User: An exposed leucine on one helix of the target, acylphosphatase from Fundicoccus ignavus, sits in the middle of a site that extends onto the neighbouring strands. A nanobody is modelled against it.

The target sequence is: METYQIIVKGRVQGVGYRAHIYQNASQKDLHGNVRNLSDGSVQIILQGTEEDLKKMLQIVHKKAHPFMNAQHVDTKTIPSVKEYNDFSIIY

The starting nanobody is: QVQLVEYGGGSVQAGGYLRLSCVASGSISRIFEIGWYRQAPGKERELVASINIVDIPNYADSVKGRFTISRDNAKNTVYLQMNSLKPEDTAVYYCAARLFRNLNQEYWGQGTQVTVSS

The two are predicted to dock like this:
């Protein structure tokens, strides 16, 4: 069980991307959150297994609409400082 | 715990092609991302191409359309097909991998020289 930070750059703000991530992550019982960052990127926090990370990356790269595009995706392991029991959008 | 060995480097004339391979051994079932970096004399090491666990490639702008990354899981091998080579592609090419257990740690091969003459 690890905590991952995924930073997504591209056309990912103002195009429904957080809602896309939230809906798919909730449907697959993934735990963490998603938020917009001030530099135009989207941050995803995911706590789970290697299989959960694979599922999230498939969601991250999926194009739900023509104007939604994940161009650069950076994934890192971060310290597990708290437990996540659902998936939420942080505004 | 992971060993990476590069093959296929050499000298070619501009416009030519080379195919690099990277053979992985050790605890390879846990590879999250694997790819190629290069370093020319006096320059910083830069990403050339990588492929992640969900088979999404990432290419440097300078090689898009000319280079192709692929992998053969049965042979634990990652390939870089380099077409339309230019003198600017001259560098030592390194295979590098990140594992699931610590995505903040990279493992590196020893590198293979690619030289493109005009």
């Amino acid at each position: 069980m690890e905590t991952y930070q995924i930073i997504v750059k591209g056309r990912v703000q103002g195009v429904g991307y957080r809602a896309h991530i939230y809906q798919n992550a909730s449907q697959k019982d993934l735990h963490g959150n998603v938020r917009n960052l001030s530099d135009g990127s989207v941050q995803i926090i995911l706590q789970g297994t290697e299989e959960d990370l694979k599922k999230m990356l498939q969601i991250v790269h999926k194009k739900a609409h023509p104007f939604m595009n994940a161009q650069h995706v950076d994934t890192k392991t971060i310290p597990s400082v708290k437990e996540y029991n659902d998936f939420s959008i942080i505004y | 715990q992971v060993q990476l060995v590069e093959y296929g480097g050499g000298s070619v004339q501009a416009g030519g092609y080379l195919r690099l391979s990277c053979v992985a051994s050790g605890s390879i079932s846990r590879i999250f991302e694997i790819g190629w970096y290069r370093q020319a004399p006096g320059k910083e090491r830069e990403l050339v191409a990588s492929i992640n666990i969900v088979d999404i490639p990432n290419y440097a702008d300078s090689v898009k359309g000319r280079f192709t990354i692929s992998r053969d899981n049965a042979k634990n091998t990652v390939y870089l097909q380099m077409n339309s080579l230019k003198p600017e592609d001259t560098a030592v090419y390194y295979c590098a991998a990140r594992l699931f257990r610590n995505l903040n740690q990279e493992y590196w091969g020893q590198g293979t020289q690619v030289t493109v003459s005009s």

How do they meet?

Reply: Every structure and binding effect here is a computational prediction, not an experimental measurement. Numbering is sequential along each chain, with no antibody scheme.

In the nanobody's CDR1, Arg30 forms a salt bridge with target Glu50, and Phe32 rests against target Leu53, Thr75 and that central leucine, Leu57. CDR2 lies along the helix, while CDR3 reaches both helix and strands. Each round is compared with the current lead, initially the starting design.

User: What does p.Ile53Met do in CDR2?

Reply: It is predicted to weaken binding. Binder Ile53 only grazes target Leu57, whereas methionine lies against both Lys54 and Leu57. Binder Asn58 gains a hydrogen bond to target His72, but binder Val54 loses contact with target Gln58. The longer, more flexible chain may shift the loop unfavourably.

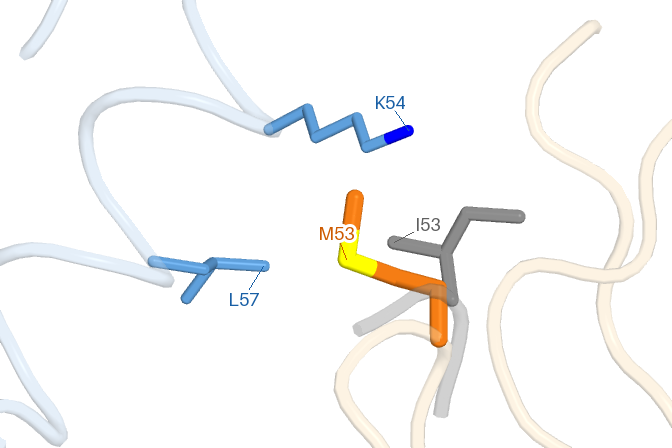
Close-up of p.Ile53Met, with the old side chain in gray, the new one in orange and target Lys54 and Leu57 in blue. Here and below, any dashes link polar atoms that lie close in one sampled model; the text follows the consensus of the predictions, so the two can differ.

User: And p.Leu103Ser, in CDR3?

Reply: Predicted binding is far weaker. Binder Leu103 nestles among target Tyr4, Thr75 and Lys76, and its backbone hydrogen-bonds to Thr77. With serine, no reliable binding arrangement emerges. A small polar group probably cannot replace the leucine's nonpolar cover over these strands.

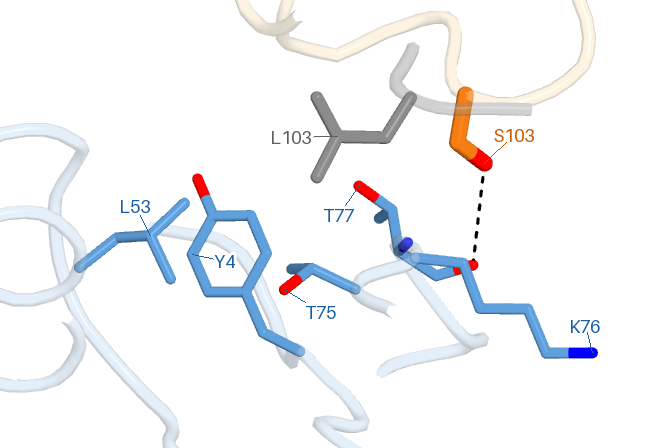
Close-up of p.Leu103Ser with target Tyr4, Leu53, Thr75, Lys76 and Thr77.

User: How does p.Phe100Arg fare in the same loop?

Reply: It is a much poorer predicted binder. The ring of binder Phe100 lies against target Glu50 and Leu53, and with arginine the placement of the nanobody becomes uncertain. Arginine could in principle pair with the glutamate, but the flat hydrophobic surface seems to matter more.

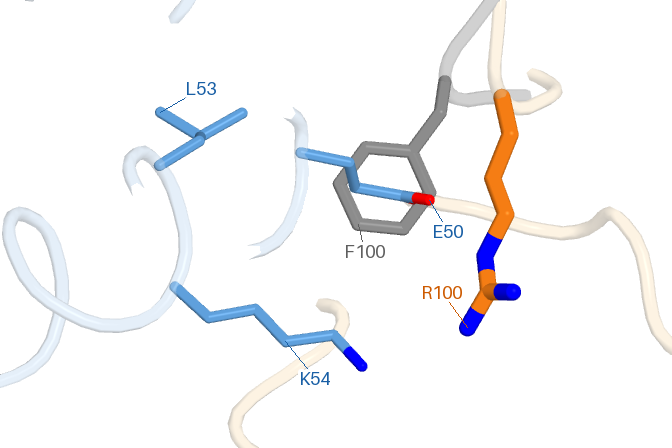
Close-up of p.Phe100Arg with target Glu50, Leu53 and Lys54.

User: What about p.Ile53Lys?

Reply: The modelled interaction gets far weaker. Isoleucine's light touch on target Leu57 gives way to a complex that cannot be modelled with confidence. A long, positively charged chain may be unwelcome so near target Lys54.

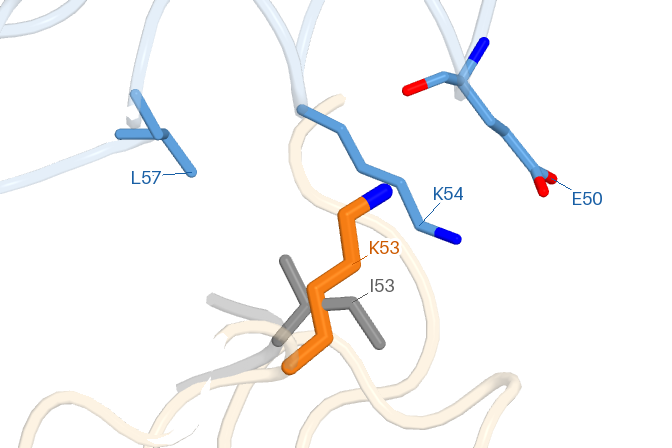
Close-up of p.Ile53Lys, laid onto the earlier design's pose, with target Glu50, Lys54 and Leu57.

User: What happens next door, with p.Val54Ile?

Reply: This is predicted to strengthen binding, and it becomes the current lead. Binder Val54 touches target Lys54, Leu57 and Gln58; isoleucine keeps the latter two, and the backbone of binder Phe100 gains a hydrogen bond to target Tyr4. The extra carbon may seat the nanobody more snugly on the helix.

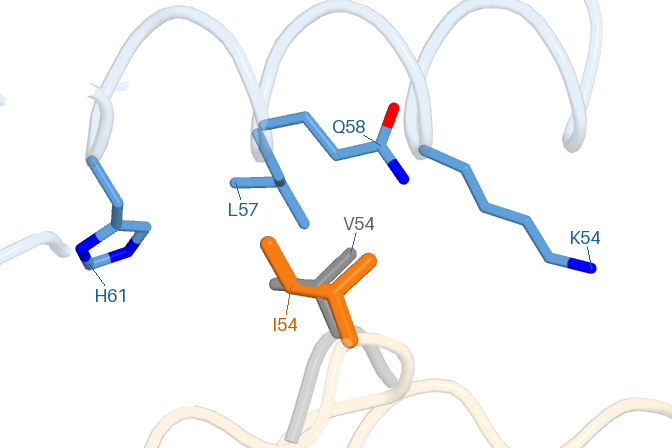
Close-up of p.Val54Ile with target Lys54, Leu57, Gln58 and His61.

User: And p.Ile54Gly at that position?

Reply: The variant is predicted to bind far worse. Glycine has no side chain to lay against target Leu57 and Gln58, and no dependable complex results. Lost packing and a floppier loop could both contribute.

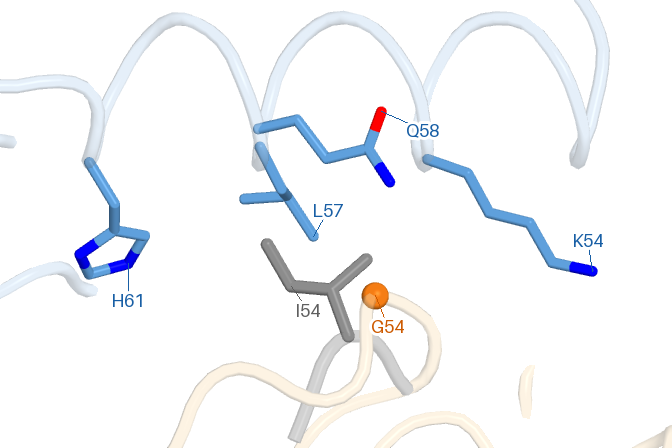
Close-up of p.Ile54Gly with target Lys54, Leu57, Gln58 and His61.

User: What does p.Asn104Ile do in CDR3?

Reply: It is predicted to weaken binding greatly. Binder Asn104 hydrogen-bonds to the backbone of target Thr77, while isoleucine finds no lasting contact. The binder also loses the Arg30 salt bridge to target Glu50 and the backbone hydrogen bonds from Phe100 to target Tyr4 and from Leu103 to target Thr77. A hydrophobic residue here appears to unsettle the wider interface.

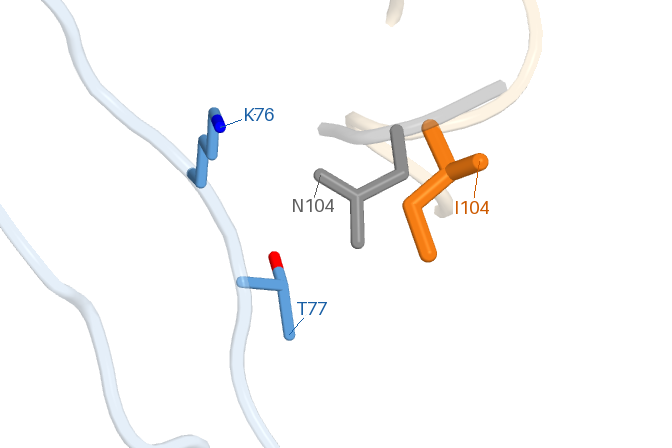
Close-up of p.Asn104Ile with target Lys76 and Thr77.

User: How about p.Ile53Val?

Reply: Predicted binding is stronger, so valine joins Ile54 in the current lead. By this stage binder Ile53 leans on target Lys54, and valine does the same, so the contacts do not explain the gain. A shorter branched chain may simply fit the loop more comfortably.

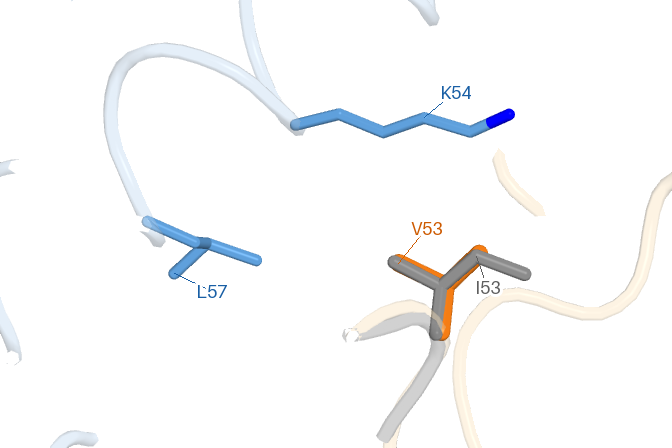
Close-up of p.Ile53Val with target Lys54 and Leu57.

User: What comes of p.Asn52Gln, also in CDR2?

Reply: The modelled interaction gets much weaker. Binder Asn52 just brushes target Leu57. Glutamine also reaches target His61 and Val73, but all three contacts are faint, and the binder's Phe100 loses its hydrogen bond to target Tyr4. The added length may nudge the nanobody out of position.

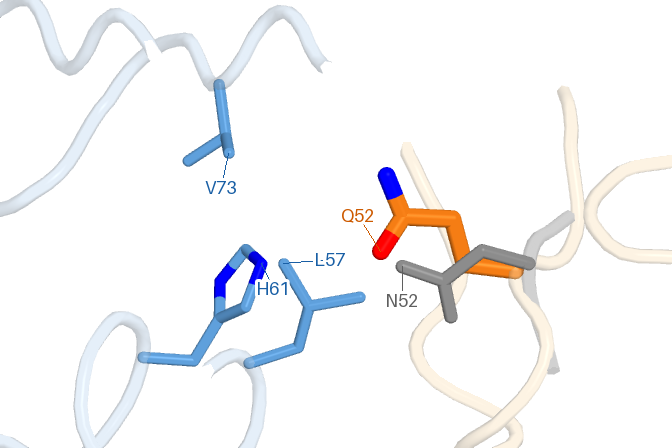
Close-up of p.Asn52Gln with target Leu57, His61 and Val73.

User: And p.Leu103Asn?

Reply: That makes a far poorer predicted binder. Leucine's contacts with target Tyr4, Thr75, Lys76 and Thr77 give way to an uncertain arrangement. Asparagine is close to leucine in size, so together with serine it suggests that this spot needs hydrophobic character as well as bulk.

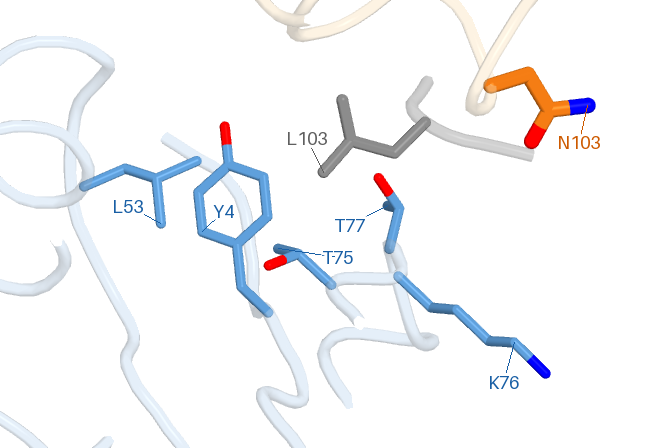
Close-up of p.Leu103Asn, laid onto the earlier design's pose, with target Tyr4, Leu53, Thr75, Lys76 and Thr77.

User: What is the effect of p.Val53Gln?

Reply: It is predicted to bind much worse. Glutamine touches target Lys54 just as valine does, so the contacts offer no explanation. Methionine, lysine and glutamine are all long and flexible, which suggests that binder position 53 prefers a compact, nonpolar residue branched near the backbone.

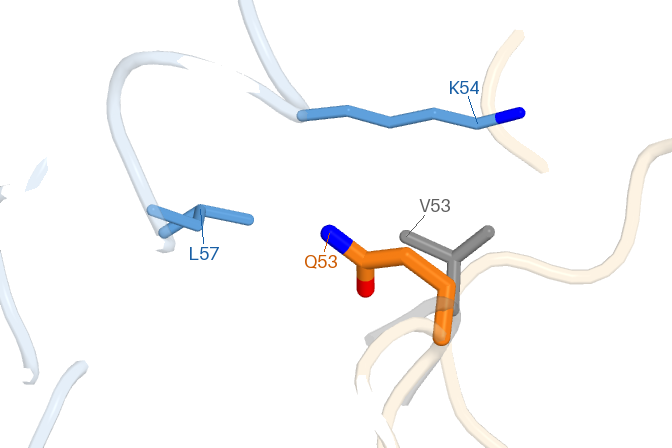
Close-up of p.Val53Gln with target Lys54 and Leu57.

User: Further along CDR2, what about p.Ile56Leu?

Reply: Predicted binding is about the same, and the current lead keeps Ile56. Both side chains rest against target His61. The histidine ring seems indifferent to where an aliphatic chain of this size branches.

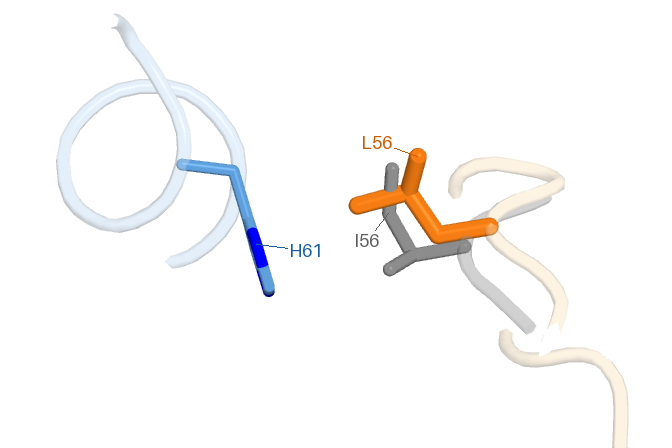
Close-up of p.Ile56Leu with target His61.

User: How does p.Asn104Glu fare?

Reply: The modelled interaction is essentially unchanged, so Asn104 stays. Glutamate gives up the hydrogen bond to the backbone of target Thr77 and lies against target Lys76 instead. That bond is apparently dispensable when another polar residue takes over, perhaps helped here by the lysine's opposite charge.

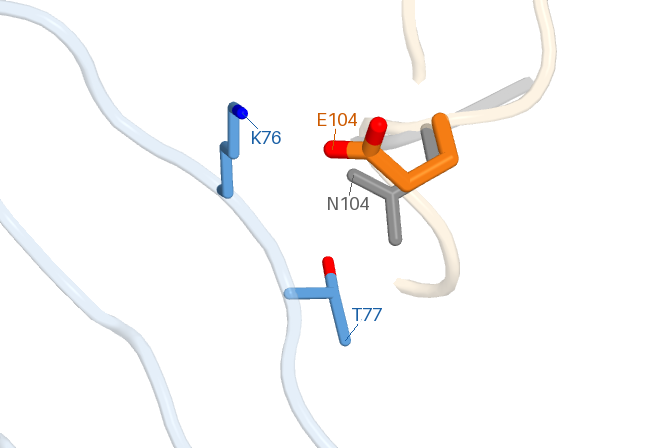
Close-up of p.Asn104Glu with target Lys76 and Thr77.

User: What does p.Arg98Asn do in CDR3?

Reply: It is predicted to weaken binding. Binder Arg98 donates a hydrogen bond to the backbone of target Thr75, and asparagine makes no stable contact. It can donate hydrogen bonds too, but is probably too short to reach the strand.

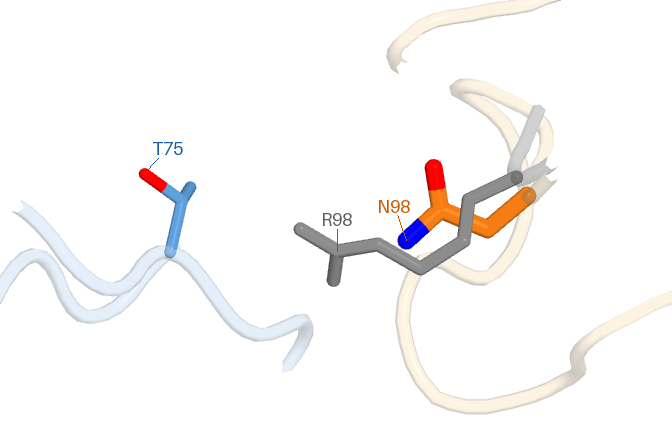
Close-up of p.Arg98Asn with target Thr75.

User: And p.Asn104Leu?

Reply: Predicted binding is much weaker. Leucine trades the hydrogen bond to target Thr77 for contact with target Lys76, and the bond from binder Phe100 to target Tyr4 disappears. Glutamate makes the same trade at no evident cost, so polarity looks like the feature that both leucine and isoleucine lack.

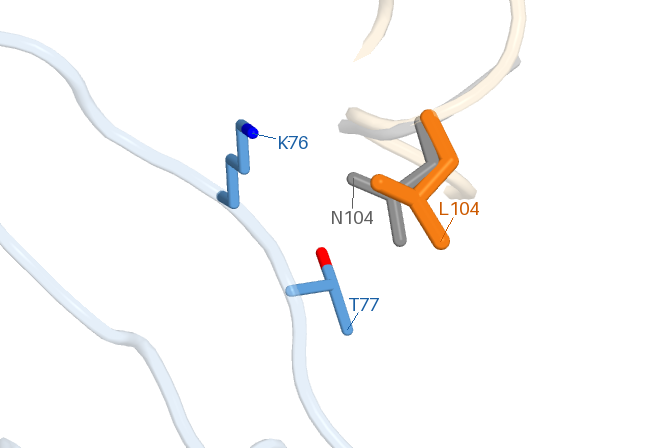
Close-up of p.Asn104Leu with target Lys76 and Thr77.

User: What happens with p.Ile56Trp?

Reply: The result is a poorer predicted binder. Tryptophan keeps isoleucine's contact with target His61 and adds a hydrogen bond to it. However, binder Phe100 and Leu103 lose their backbone hydrogen bonds to target Tyr4 and Thr77. The bulky ring may tilt the nanobody, gaining locally at the expense of CDR3.

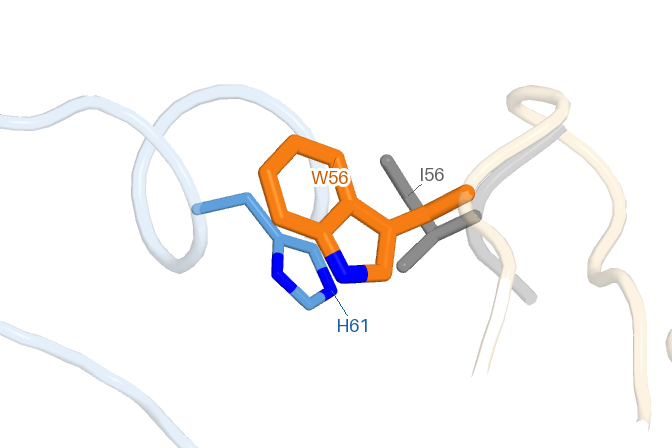
Close-up of p.Ile56Trp with target His61.

User: What about p.Glu106His, towards the end of CDR3?

Reply: The modelled interaction gets stronger, and the substitution is carried into the current lead. Neither glutamate nor histidine holds a persistent contact with the target, so the interface does not account for this. An indirect effect on loop shape or overall charge is possible.

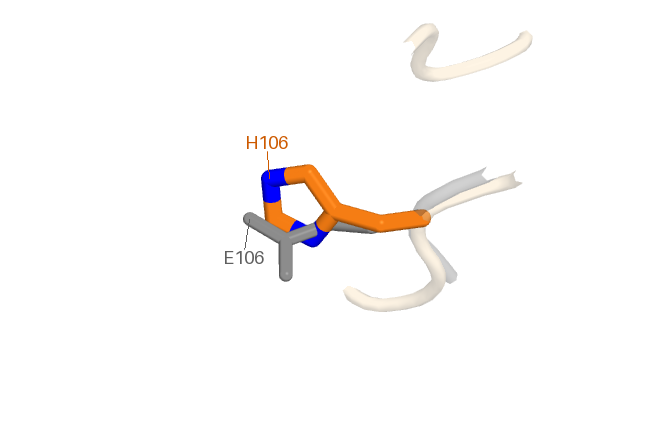
Close-up of p.Glu106His, with no target residue near enough to be drawn.

User: How does p.Arg98Glu fare?

Reply: It is predicted to bind far worse. Arginine's hydrogen bond to the backbone of target Thr75 is lost, and nothing replaces it. Glutamate cannot donate to a backbone carbonyl and may repel it, which could explain a heavier penalty than asparagine's.

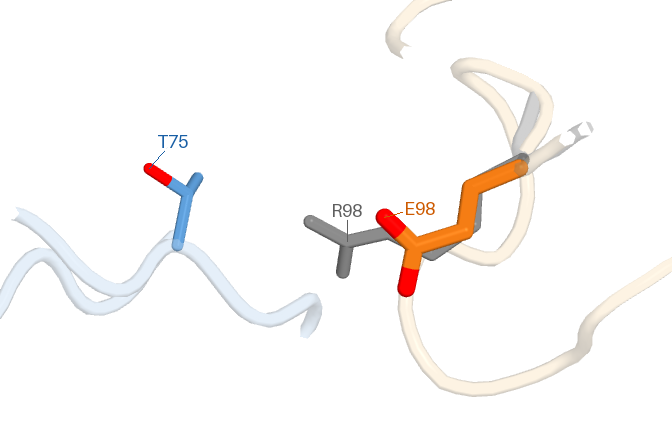
Close-up of p.Arg98Glu with target Thr75.

User: And p.Ile54Val, which restores the starting residue?

Reply: Predicted binding is weaker, so Ile54 stays. In the current lead isoleucine touches target Lys54, Leu57 and Gln58, and valine touches the same three. The partners do not explain the difference, but the order of isoleucine, then valine, then glycine suggests that fuller hydrophobic coverage helps.

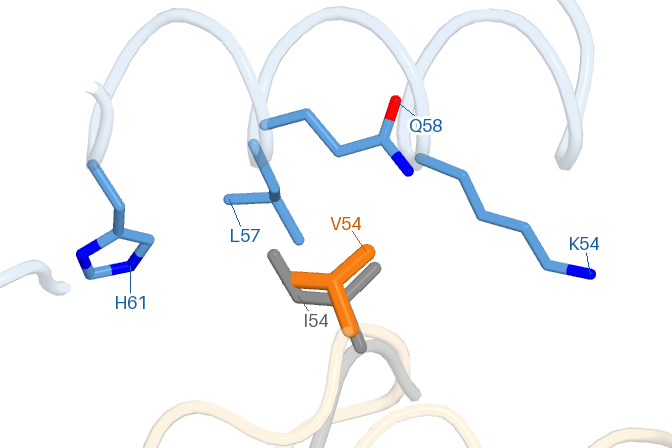
Close-up of p.Ile54Val with target Lys54, Leu57, Gln58 and His61.

User: Which design comes out best overall?

Reply: The one carrying p.Ile53Val/p.Val54Ile/p.Glu106His. It is predicted to bind far better than the starting nanobody, and its interface is modelled with confidence.

Its sequence is: QVQLVEYGGGSVQAGGYLRLSCVASGSISRIFEIGWYRQAPGKERELVASINVIDIPNYADSVKGRFTISRDNAKNTVYLQMNSLKPEDTAVYYCAARLFRNLNQHYWGQGTQVTVSS

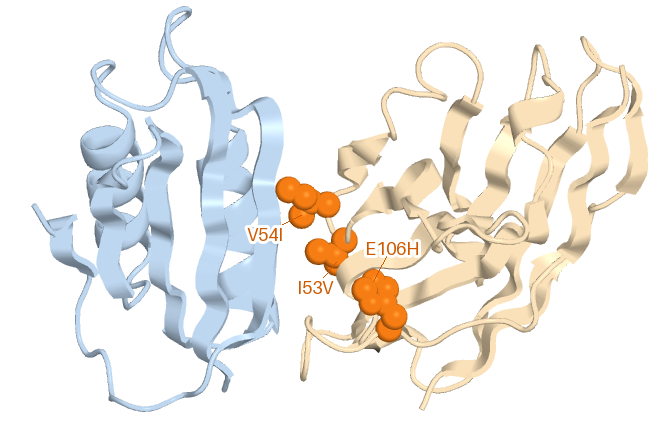
The whole final complex, with the target in pale blue, the binder in pale orange and the side chains that differ from the start as orange spheres.

User: So what does this target want from a binder?

Reply: The predictions favor hydrophobic side chains of well-matched size along the target helix. On the binder, that means Phe100 against target Glu50, Leu53 and Lys54; Ile54 against target Lys54, Leu57 and Gln58; a compact Val53 beside target Lys54; and isoleucine or leucine at 56 against target His61. Binder Arg30 and Phe32 also keep their contacts, although no substitution tests them.

On the strands, they favor binder Leu103 over target Tyr4, Thr75 and Lys76, the long hydrogen-bond donor Arg98 reaching the backbone of target Thr75, and a polar residue at binder position 104. Histidine is preferred to glutamate at binder position 106, for unclear reasons.

They disfavor polar or charged replacements at binder positions 100 and 103, long chains at 53, glutamine at 52, a smaller residue at 54, tryptophan at 56, shorter or acidic residues at 98 and hydrophobic ones at 104. A new local contact is a poor bargain in these models when it costs the backbone hydrogen bonds from CDR3 to target Tyr4 and Thr77.